# Antibody Fv design against a Streptomyces thioredoxin family protein

The target is a thioredoxin family protein from Streptomyces.

Target sequence: MIQVTNAEQYSTPLQTNPKVVVLFTAVWCGPCKLITPEFKRLSTAPENSTIAFAAIDVDQVPAVSEKAGIRAMPTFQTYFGGDKKGELLGADPQNLRRLVNELAGV

Starting Fv, with heavy chain (HC) and light chain (LC) each numbered sequentially: VH: EVQLVQSGAEVKKPGESLKISCKGSGYNFADSAIGWVRQMPGKGLEWMGIIEIKYSVTRYSPSFQGQVTISADKSISTAYLQWSSLKASDTAMYYCAREDDEIYTMAFWGQGTLVTVSS VL: DIQMTQSPSSLSASVGDRVTITCRASQSVINYLNWYQQKPGKAPKLLIYAASSLHSGVPSRFSGSGSGTDFTLTISSLQPEDFATYYCQQILGLHYTFGQGTKVEVK

Backbone model:
């Protein structure tokens, strides 16, 4: 799982990986704490080996969260070929798994 | 038993500095977040910001960014709210609150610190 | 930021009444909505979290409902100790926000 601490670490995975899932999070965010274990589990699951998982701390890289239009946390965004394909707001494990599975099947 | 004990009431003049405290006990202080809430006389609750103690990371409401400093000292299980230069409009009750470990919501509240700023 | 608007701002009620308070968010907060009770001179007390989950030790006459933008706190049979001010709070946005409060007064 890629830990994004600057704008280049955000842009590069999108440019170099066909399938990307991005988590926008913060260490103080209660709902983020609830879903992070599931996000980590999905990132190491063999069925998701073709997907790059990245986590972005909105306090460390605020410009990235602004560019991505983040207004809620946690926010998940999926990308295929550098194009945004999906978004999920909030800590919802069932819909997160669905979002990731949909990306895996592309 | 989880407890948050805040420092006592303060009477200050405009332009003075102030640091009020919130001491936590009955839990692992470093493993939780502490939020600060303002209540002006006769008004509602306003979220000021939050600190994740373990990492010393803060998030402020836009209305309070640059107006106050939220901090903590893990060694004495204490969070702080601090002004470098008080205004009369800072007169309010200030609450600290602790995030619950399971539901991640502010379930435990201090008793409040009344701050009065007047000439 | 997500604005939270409560209705009504105040209401008068008698013991035994069913009381309904609403909270509307300026954008969806899903179910990341809490309810607090505050009596004069006291700290807020958590009643409901996740829109509808009753916090430990809170009487079952309190219930929460709704999702998205529209939420309701209901007191099924008002008791003397329930005269207080009630606040909703969202915790989905980049900054948490409270509603302006609803004061429940004796009729």
């Amino acid at each position: 799982m890629i830990q994004v601490t600057n704008a280049e670490q955000y842009s590069t995975p999108l440019q170099t990986n066909p399938k990307v899932v991005v988590l926008f999070t913060a260490v103080w965010c209660g709902p983020c704490k609830l879903i992070t274990p599931e996000f980590k589990r999905l990132s190491t699951a063999p069925e998701n080996s073709t997907i790059a998982f990245a986590a972005i701390d909105v306090d460390q890289v605020p410009a990235v969260s602004e560019k991505a239009g983040i207004r809620a946390m946690p926010t998940f965004q999926t990308y295929f070929g550098g194009d945004k394909k999906g978004e999920l707001l909030g800590a919802d494990p069932q819909n997160l798994r669905r979002l990731v599975n949909e990306l895996a099947g592309v | 038993e989880v407890q948050l004990v805040q420092s006592g009431a303060e009477v200050k003049k405009p332009g003075e500095s102030l640091k009020i405290s919130c001491k936590g006990s009955g839990y692992n202080f470093a493993d939780s977040a502490i939020g600060w809430v303002r209540q002006m006389p006769g008004k509602g609750l306003e979220w000021m910001g939050i600190i994740e103690i373990k990492y010393s990371v803060t998030r402020y409401s836009p209305s309070f960014q640059g107006q106050v400093t939220i901090s903590a000292d893990k060694s004495i299980s204490t969070a702080y709210l601090q002004w470098s230069s008080l205004k009369a409009s800072d007169t309010a009750m200030y609450y600290c609150a602790r995030e619950d470990d399971e539901i991640y919501t502010m379930a435990f509240w201090g008793q409040g610190t009344l701050v009065t700023v007047s000439s | 930021d997500i604005q939270m608007t409560q209705s009504p701002s105040s209401l008068s009620a008698s013991v035994g009444d069913r009381v309904t308070i609403t909270c509307r968010a300026s954008q969806s907060v899903i179910n990341y909505l809490n309810w607090y009770q505050q009596k004069p001179g006291k700290a807020p007390k958590l009643l409901i979290y996740a829109a509808s989950s009753l916090h430990s030790g809170v009487p079952s006459r309190f219930s929460g409902s709704g999702s998205g933008t529209d939420f309701t706190l209901t007191i099924s049979s008002l008791q003397p100790e329930d005269f207080a001010t009630y606040y909703c709070q969202q915790i989905l946005g980049l900054h948490y926000t409270f509603g302006q409060g609803t004061k429940v007064e004796v009729k």

All structures and binding effects described here are predicted by computer, not measured in a laboratory.

## Trial 1: HC I to M at position 50, LC Y to I at position 96

HC I50 in CDR-H2 and LC Y96 in CDR-L3 both rest against target W28. The variant's predicted affinity for the target decreases sharply, and the starting design remains the baseline.

No reliable pose emerges. Reshaping two neighbours of one tryptophan may spoil its fit, though either mutation could be responsible.

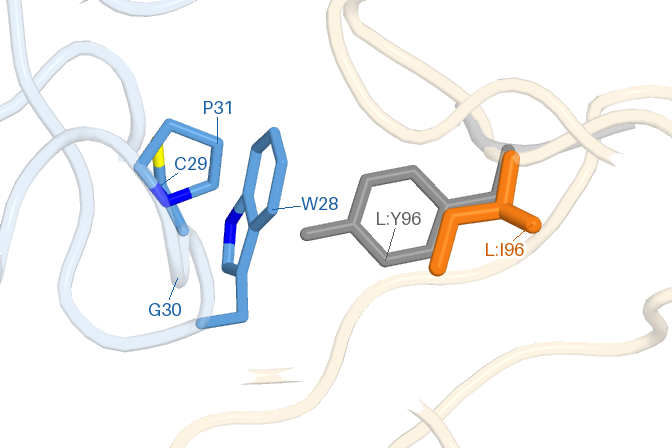
LC Y to I at position 96 near target W28, C29, G30 and P31, with the old side chain gray, the new one orange and target residues blue. Only one of the repeated predictions is pictured each time, with dashes for its possible hydrogen bonds; a bond that most other predictions lack is treated as absent in the text.

## Trial 2: LC G to S at position 93, LC L to F at position 94

In CDR-L3, LC G93 grazes target R71 and A72, while LC L94 lies against target I70, R71 and M73. Predicted binding moves steeply downward, so neither mutation is kept.

The model cannot place this variant with confidence. Both replacements are larger and may crowd the target loop.

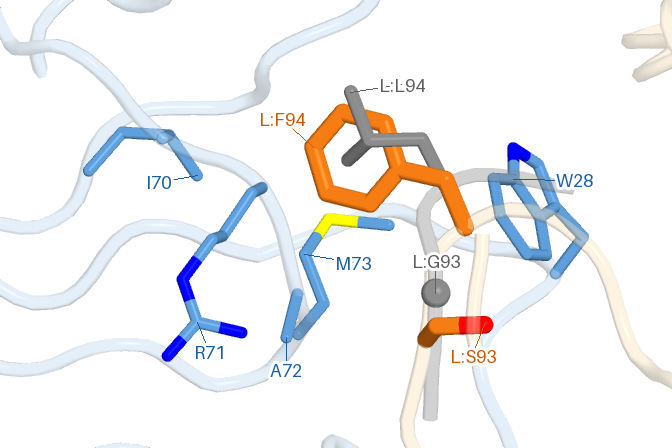
LC G to S at position 93 and L to F at position 94, with target W28 and I70 through M73.

## Trial 3: HC Y to E at position 104, LC I to H at position 91, LC L to E at position 92

HC Y104 in CDR-H3 covers target G30, K33 and L34. LC I91 touches target P31, and LC L92 meets target A72 and forms a backbone-to-backbone hydrogen bond with target M73. The combination is expected to weaken binding greatly, and the baseline stands.

The pose is uncertain. Putting polar or charged groups at three largely nonpolar contacts probably costs too much in lost water interactions.

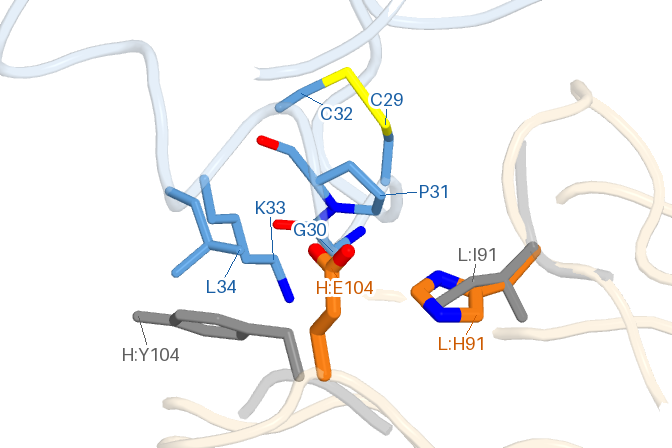
HC Y to E at position 104 and LC I to H at position 91, overlaid on the baseline pose beside target C29 through L34.

## Trial 4: HC Y to M at position 104

HC Y104 lies along the target helix at G30, K33 and L34. What this mutation produces in the model is essentially unaltered binding, and the baseline keeps its tyrosine.

Methionine reaches the same three residues, suggesting that a sizeable uncharged side chain is enough, with or without a ring.

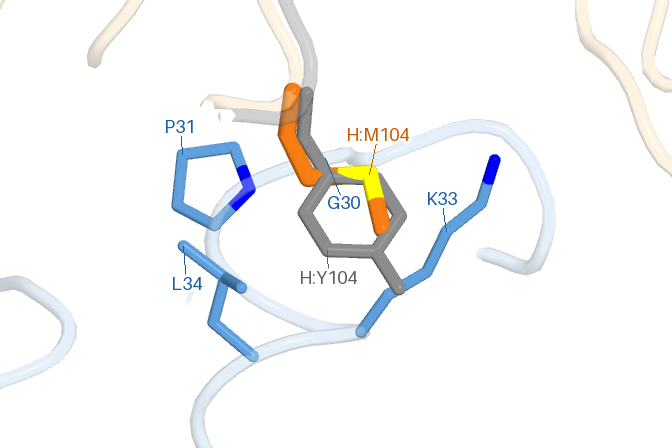
HC Y to M at position 104, with target G30, P31, K33 and L34.

## Trial 5: HC A to L at position 33, HC Y to F at position 55

HC A33 in CDR-H1 only brushes target K33, and HC Y55 in CDR-H2 leans on target V27. After these mutations, the binder is predicted to hold on about as tightly as the baseline does. Neither is adopted.

HC F55 keeps the V27 contact and HC L33 reaches target W28. Meanwhile, LC Y96 loses W28, and HC E52 and E99 lose their salt bridges to target K33. Gains and losses may cancel, or those bridges may contribute little.

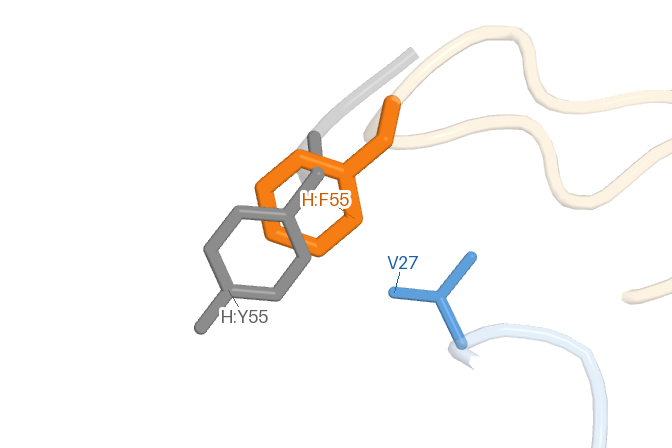
HC Y to F at position 55, with target V27.

## Trial 6: HC E to L at position 52, HC E to D at position 102, LC L to S at position 94

HC E52 touches target V27 and W28 and pairs with target K33. HC E102 skims target L34, and LC L94 contacts target I70, R71 and M73. The variant's computed affinity falls substantially, leaving the baseline unchanged.

No dependable pose is found. Removing a charge from CDR-H2 and shrinking a hydrophobic contact in CDR-L3 are both plausible causes.

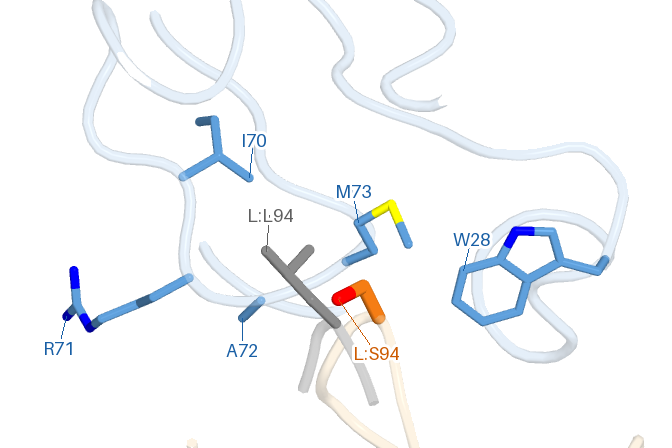
LC L to S at position 94, overlaid on the baseline pose beside target W28 and I70 through M73.

## Trial 7: LC L to M at position 94

LC L94 nestles against target I70, R71 and M73. Predicted binding shifts in neither direction, and leucine stays.

Methionine keeps those contacts and adds target V58 and A72. The site seems to accept a flexible hydrophobic chain without rewarding its extra reach.

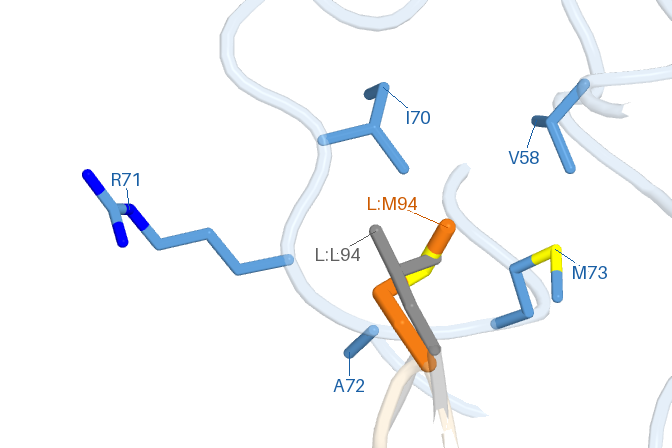
LC L to M at position 94, with target V58 and I70 through M73.

## Trial 8: HC I to V at position 50, HC E to L at position 99, LC G to S at position 93

HC I50 supports target W28, HC E99 in CDR-H3 forms a salt bridge with target K33, and LC G93 lightly touches target R71 and A72. These mutations are expected to weaken binding severely and are discarded.

With no trustworthy pose, the cause is open. Leucine cannot offer the lysine a polar partner, but the changes at HC 50 and LC 93 also affect positions altered in earlier unfavorable variants.

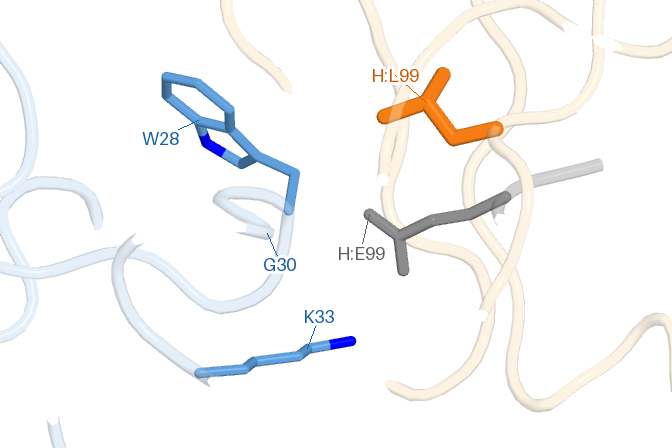
HC E to L at position 99, with target W28, G30 and K33.

## Trial 9: LC Y to D at position 32

LC Y32 in CDR-L1 contacts target P31, G90 and A91 and hydrogen-bonds to the A91 backbone. What the mutation produces is tighter predicted binding, and this variant becomes the baseline.

Aspartate retains only the P31 contact, so the contacts do not explain the gain. The tyrosine may have been somewhat bulky for this spot.

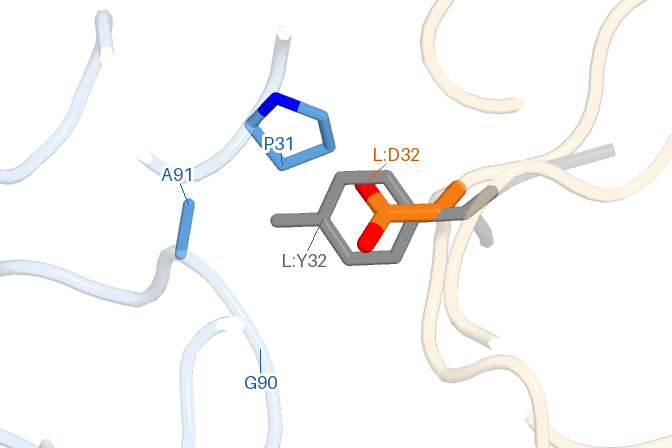
LC Y to D at position 32, with target P31, G90 and A91.

## Trial 10: HC Y to Q at position 104, LC L to F at position 92, LC Y to M at position 96

HC Y104 spans target G30, K33 and L34. LC L92 touches target A72 and bonds through its backbone to target M73, while LC Y96 borders target W28. After the mutations, the modelled binder holds on far more loosely than the baseline does, and none is carried forward.

LC F92 adds target L89 and G90, LC M96 still meets W28, and LC L94 gains a backbone hydrogen bond to target R71. However, HC Q104 loses L34 and HC Y55 leaves target V27. HC E52 gives up target W28 and K33 and sits near the like-charged target D57. This disturbance of the HC side probably outweighs the new contacts.

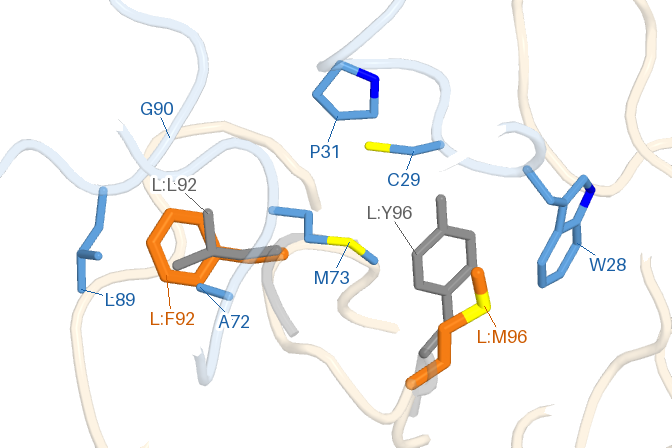
LC L to F at position 92 and Y to M at position 96, with target W28, C29, P31, A72, M73, L89 and G90.

## Trial 11: HC I to S at position 50

HC I50 presses against target W28. The variant's predicted affinity drops sharply, so isoleucine is retained.

This single mutation leaves the model without a credible pose. Serine probably removes hydrophobic support from the tryptophan. The methionine and valine variants also fared poorly, although both carried other mutations.

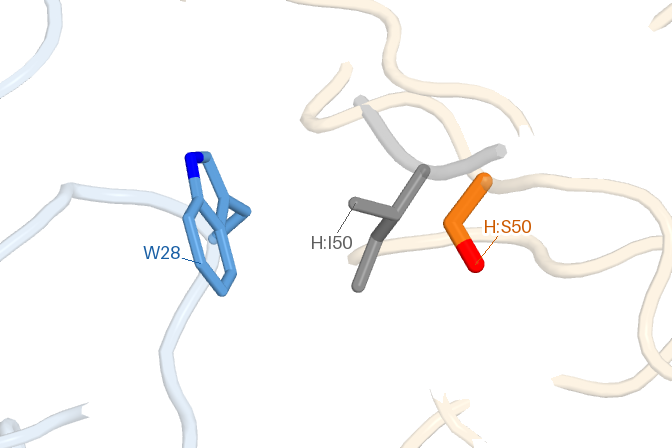
HC I to S at position 50, with target W28.

## Trial 12: HC E to D at position 52, LC L to F at position 92

HC E52 contacts target V27 and W28 and forms a salt bridge with target K33. LC L92 sits on target A72, its backbone bonded to target M73. Predicted binding moves upward, and both mutations join the baseline.

HC D52 keeps V27 and W28 but not the salt bridge, and HC E99 stops packing against K33. LC F92 preserves its predecessor's contacts and extends to target L89 and G90, while LC I30 also gains G90. Broader nonpolar coverage is a likely benefit, but neither mutation is tested alone.

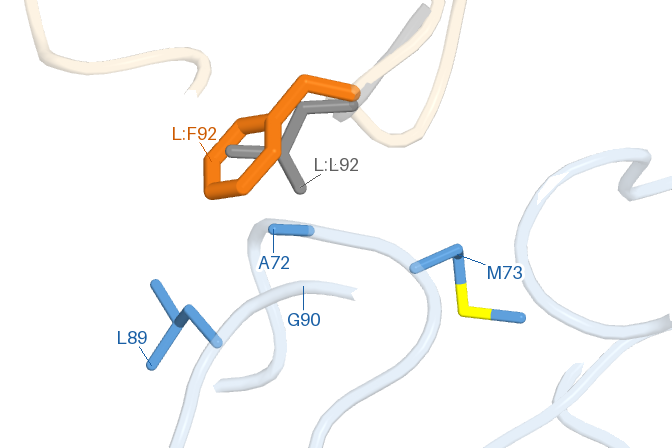
LC L to F at position 92, with target A72, M73, L89 and G90.

## Trial 13: HC Y to W at position 55

HC Y55 rests on target V27. The mutation is expected to leave binding much as it is, and the baseline is unchanged.

Tryptophan also touches only V27. As with phenylalanine, the kind of aromatic ring appears to matter little.

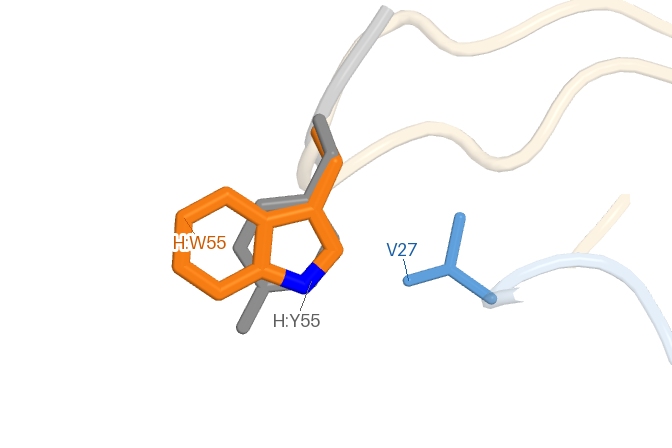
HC Y to W at position 55, with target V27.

## Trial 14: HC A to S at position 33, HC V to I at position 57, HC E to Q at position 99

HC A33 has marginal contact with target K33, HC V57 in CDR-H2 touches target V27 and D59, and HC E99 pairs with K33. What the three mutations produce is stronger computed binding, and all enter the baseline.

HC S33 now meets target W28, which HC D52 no longer touches, and HC I57 extends to target Q60. HC Q99 hydrogen-bonds to both K33 and the W28 backbone. An amide can donate as well as accept hydrogen bonds, which may suit this site, though the gain belongs to the set as a whole.

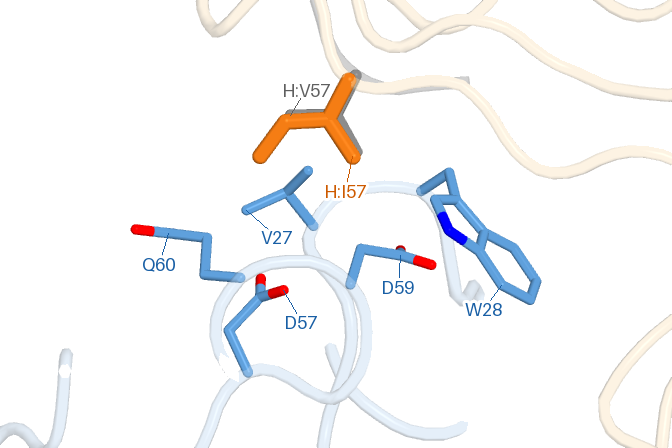
HC V to I at position 57, with target V27, W28, D57, D59 and Q60.

## Trial 15: LC G to K at position 93

LC G93 makes only faint contact with target R71, A72 and M73. After the mutation, the binder is predicted to hold on much more loosely than the baseline does, so glycine stays.

Lysine lies against R71 and hydrogen-bonds to its backbone, but these contacts do not account for the loss. Both serine-containing variants also did badly, so CDR-L3 may depend on glycine's small size or backbone freedom.

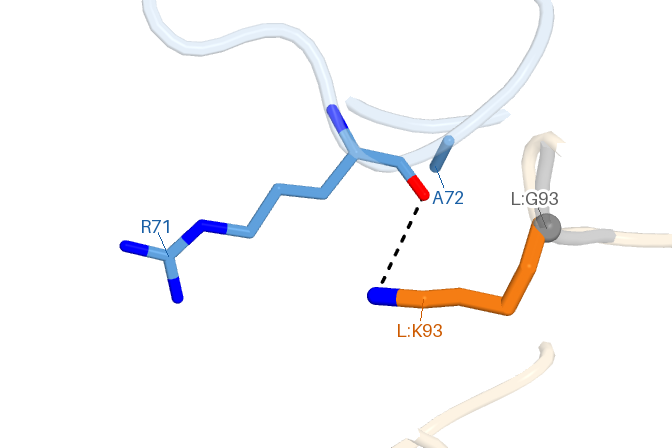
LC G to K at position 93, with target R71 and A72.

## Trial 16: HC Y to R at position 104

HC Y104 shields target G30, K33 and L34. The variant's modelled affinity decreases greatly, and the mutation is dropped.

Arginine touches the same residues but brings a positive charge close to K33, making repulsion likely. Methionine was tolerated alone, whereas variants with glutamate or glutamine were not, which fits a preference for a mostly nonpolar side chain.

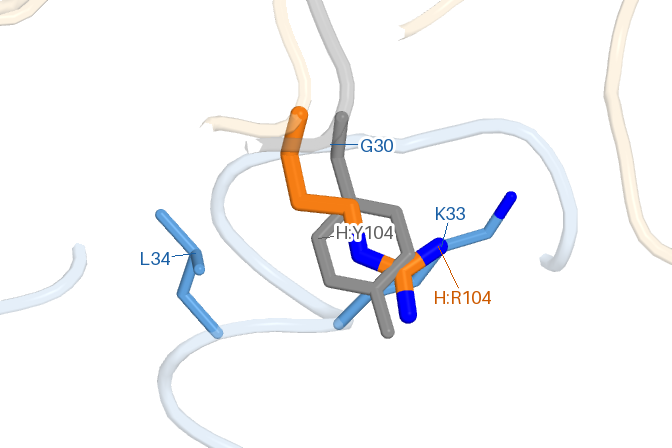
HC Y to R at position 104, with target G30, K33 and L34.

## Trial 17: HC D to M at position 52, HC I to H at position 103

HC D52 touches target V27, and HC I103 in CDR-H3 just reaches target L34. Predicted binding moves far downward, and the baseline is retained.

HC M52 adds target W28 and D59, and LC Y96 gains a hydrogen bond to the W28 backbone, but HC I57 loses target V27 and Q60. HC H103 remains peripheral. Methionine may displace its CDR-H2 neighbour, although an effect of histidine on CDR-H3 cannot be excluded.

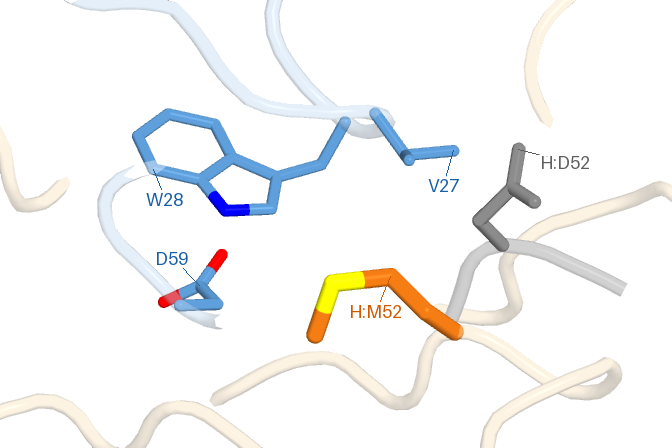
HC D to M at position 52, with target V27, W28 and D59.

## Trial 18: HC S to G at position 33, HC D to L at position 52, HC Y to M at position 104

HC S33 contacts target W28, HC D52 contacts target V27, and HC Y104 covers target G30, K33 and L34. The combination is expected to weaken binding drastically and is not kept.

No pose can be assigned confidently. Methionine at HC 104 was tolerated on an earlier baseline, so the other mutations are likelier causes. Every variant with a hydrophobic residue at HC 52 has ranked poorly.

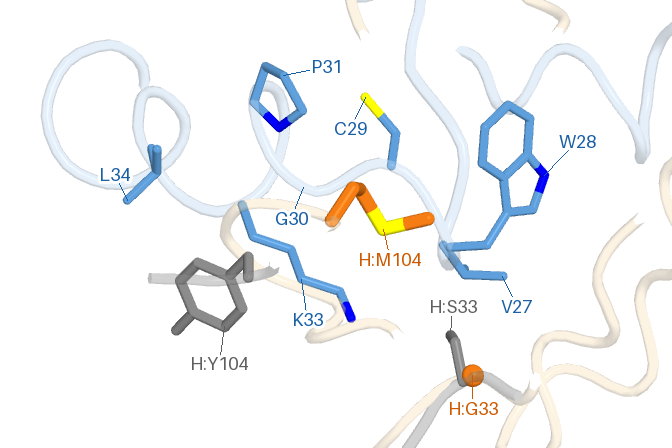
HC Y to M at position 104 and S to G at position 33, overlaid on the baseline pose beside target V27 through L34.

## The overall best design

The best design comes from trial 14 and carries HC S33, D52, I57 and Q99 with LC D32 and F92. It is predicted to bind far better than the starting Fv, with a confidently modelled interface.

Final sequence: VH: EVQLVQSGAEVKKPGESLKISCKGSGYNFADSSIGWVRQMPGKGLEWMGIIDIKYSITRYSPSFQGQVTISADKSISTAYLQWSSLKASDTAMYYCARQDDEIYTMAFWGQGTLVTVSS VL: DIQMTQSPSSLSASVGDRVTITCRASQSVINDLNWYQQKPGKAPKLLIYAASSLHSGVPSRFSGSGSGTDFTLTISSLQPEDFATYYCQQIFGLHYTFGQGTKVEVK

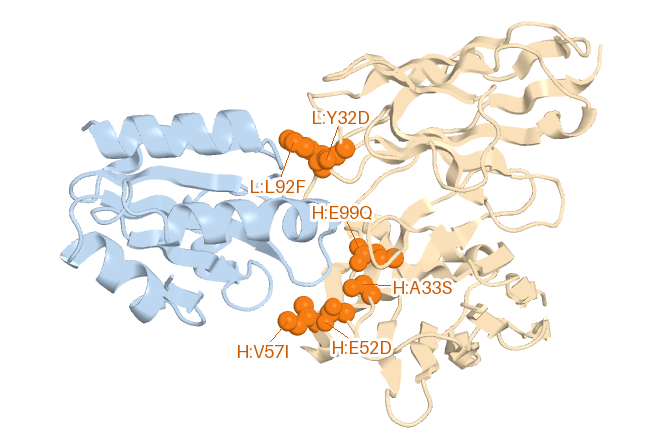
The whole final complex, with the target pale blue, the binder pale orange and side chains that differ from the start as orange spheres.

## What this target wants from a binder

The predictions favor enclosing target W28 with HC S33, I50 and R59 and LC Y96, with the hydrophobic HC I50 the best-supported requirement. HC R59 also pairs with target D59. Beside target V27, they favor a short acidic residue at HC 52, an aromatic at HC 55 and a branched hydrophobic residue at HC 57.

Along the target helix, they favor tyrosine or methionine at HC 104 and a polar partner for target K33 at HC 99, where glutamine serves without a salt bridge. At target P31, LC I91 supplies nonpolar contact, and aspartate is preferred to tyrosine at LC 32.

Against target I70 through M73, the favored CDR-L3 has phenylalanine at LC 92, glycine at LC 93 and leucine or methionine at LC 94. The phenylalanine keeps the backbone bond to M73 while reaching target L89 and G90.

The predictions disfavor a small polar residue at HC 50, positive charge at HC 104 and lysine at LC 93. Evidence from combined mutations also argues against serine at LC 93 and hydrophobic residues at HC 52. Extra contacts alone are a poor guide to predicted affinity on this surface.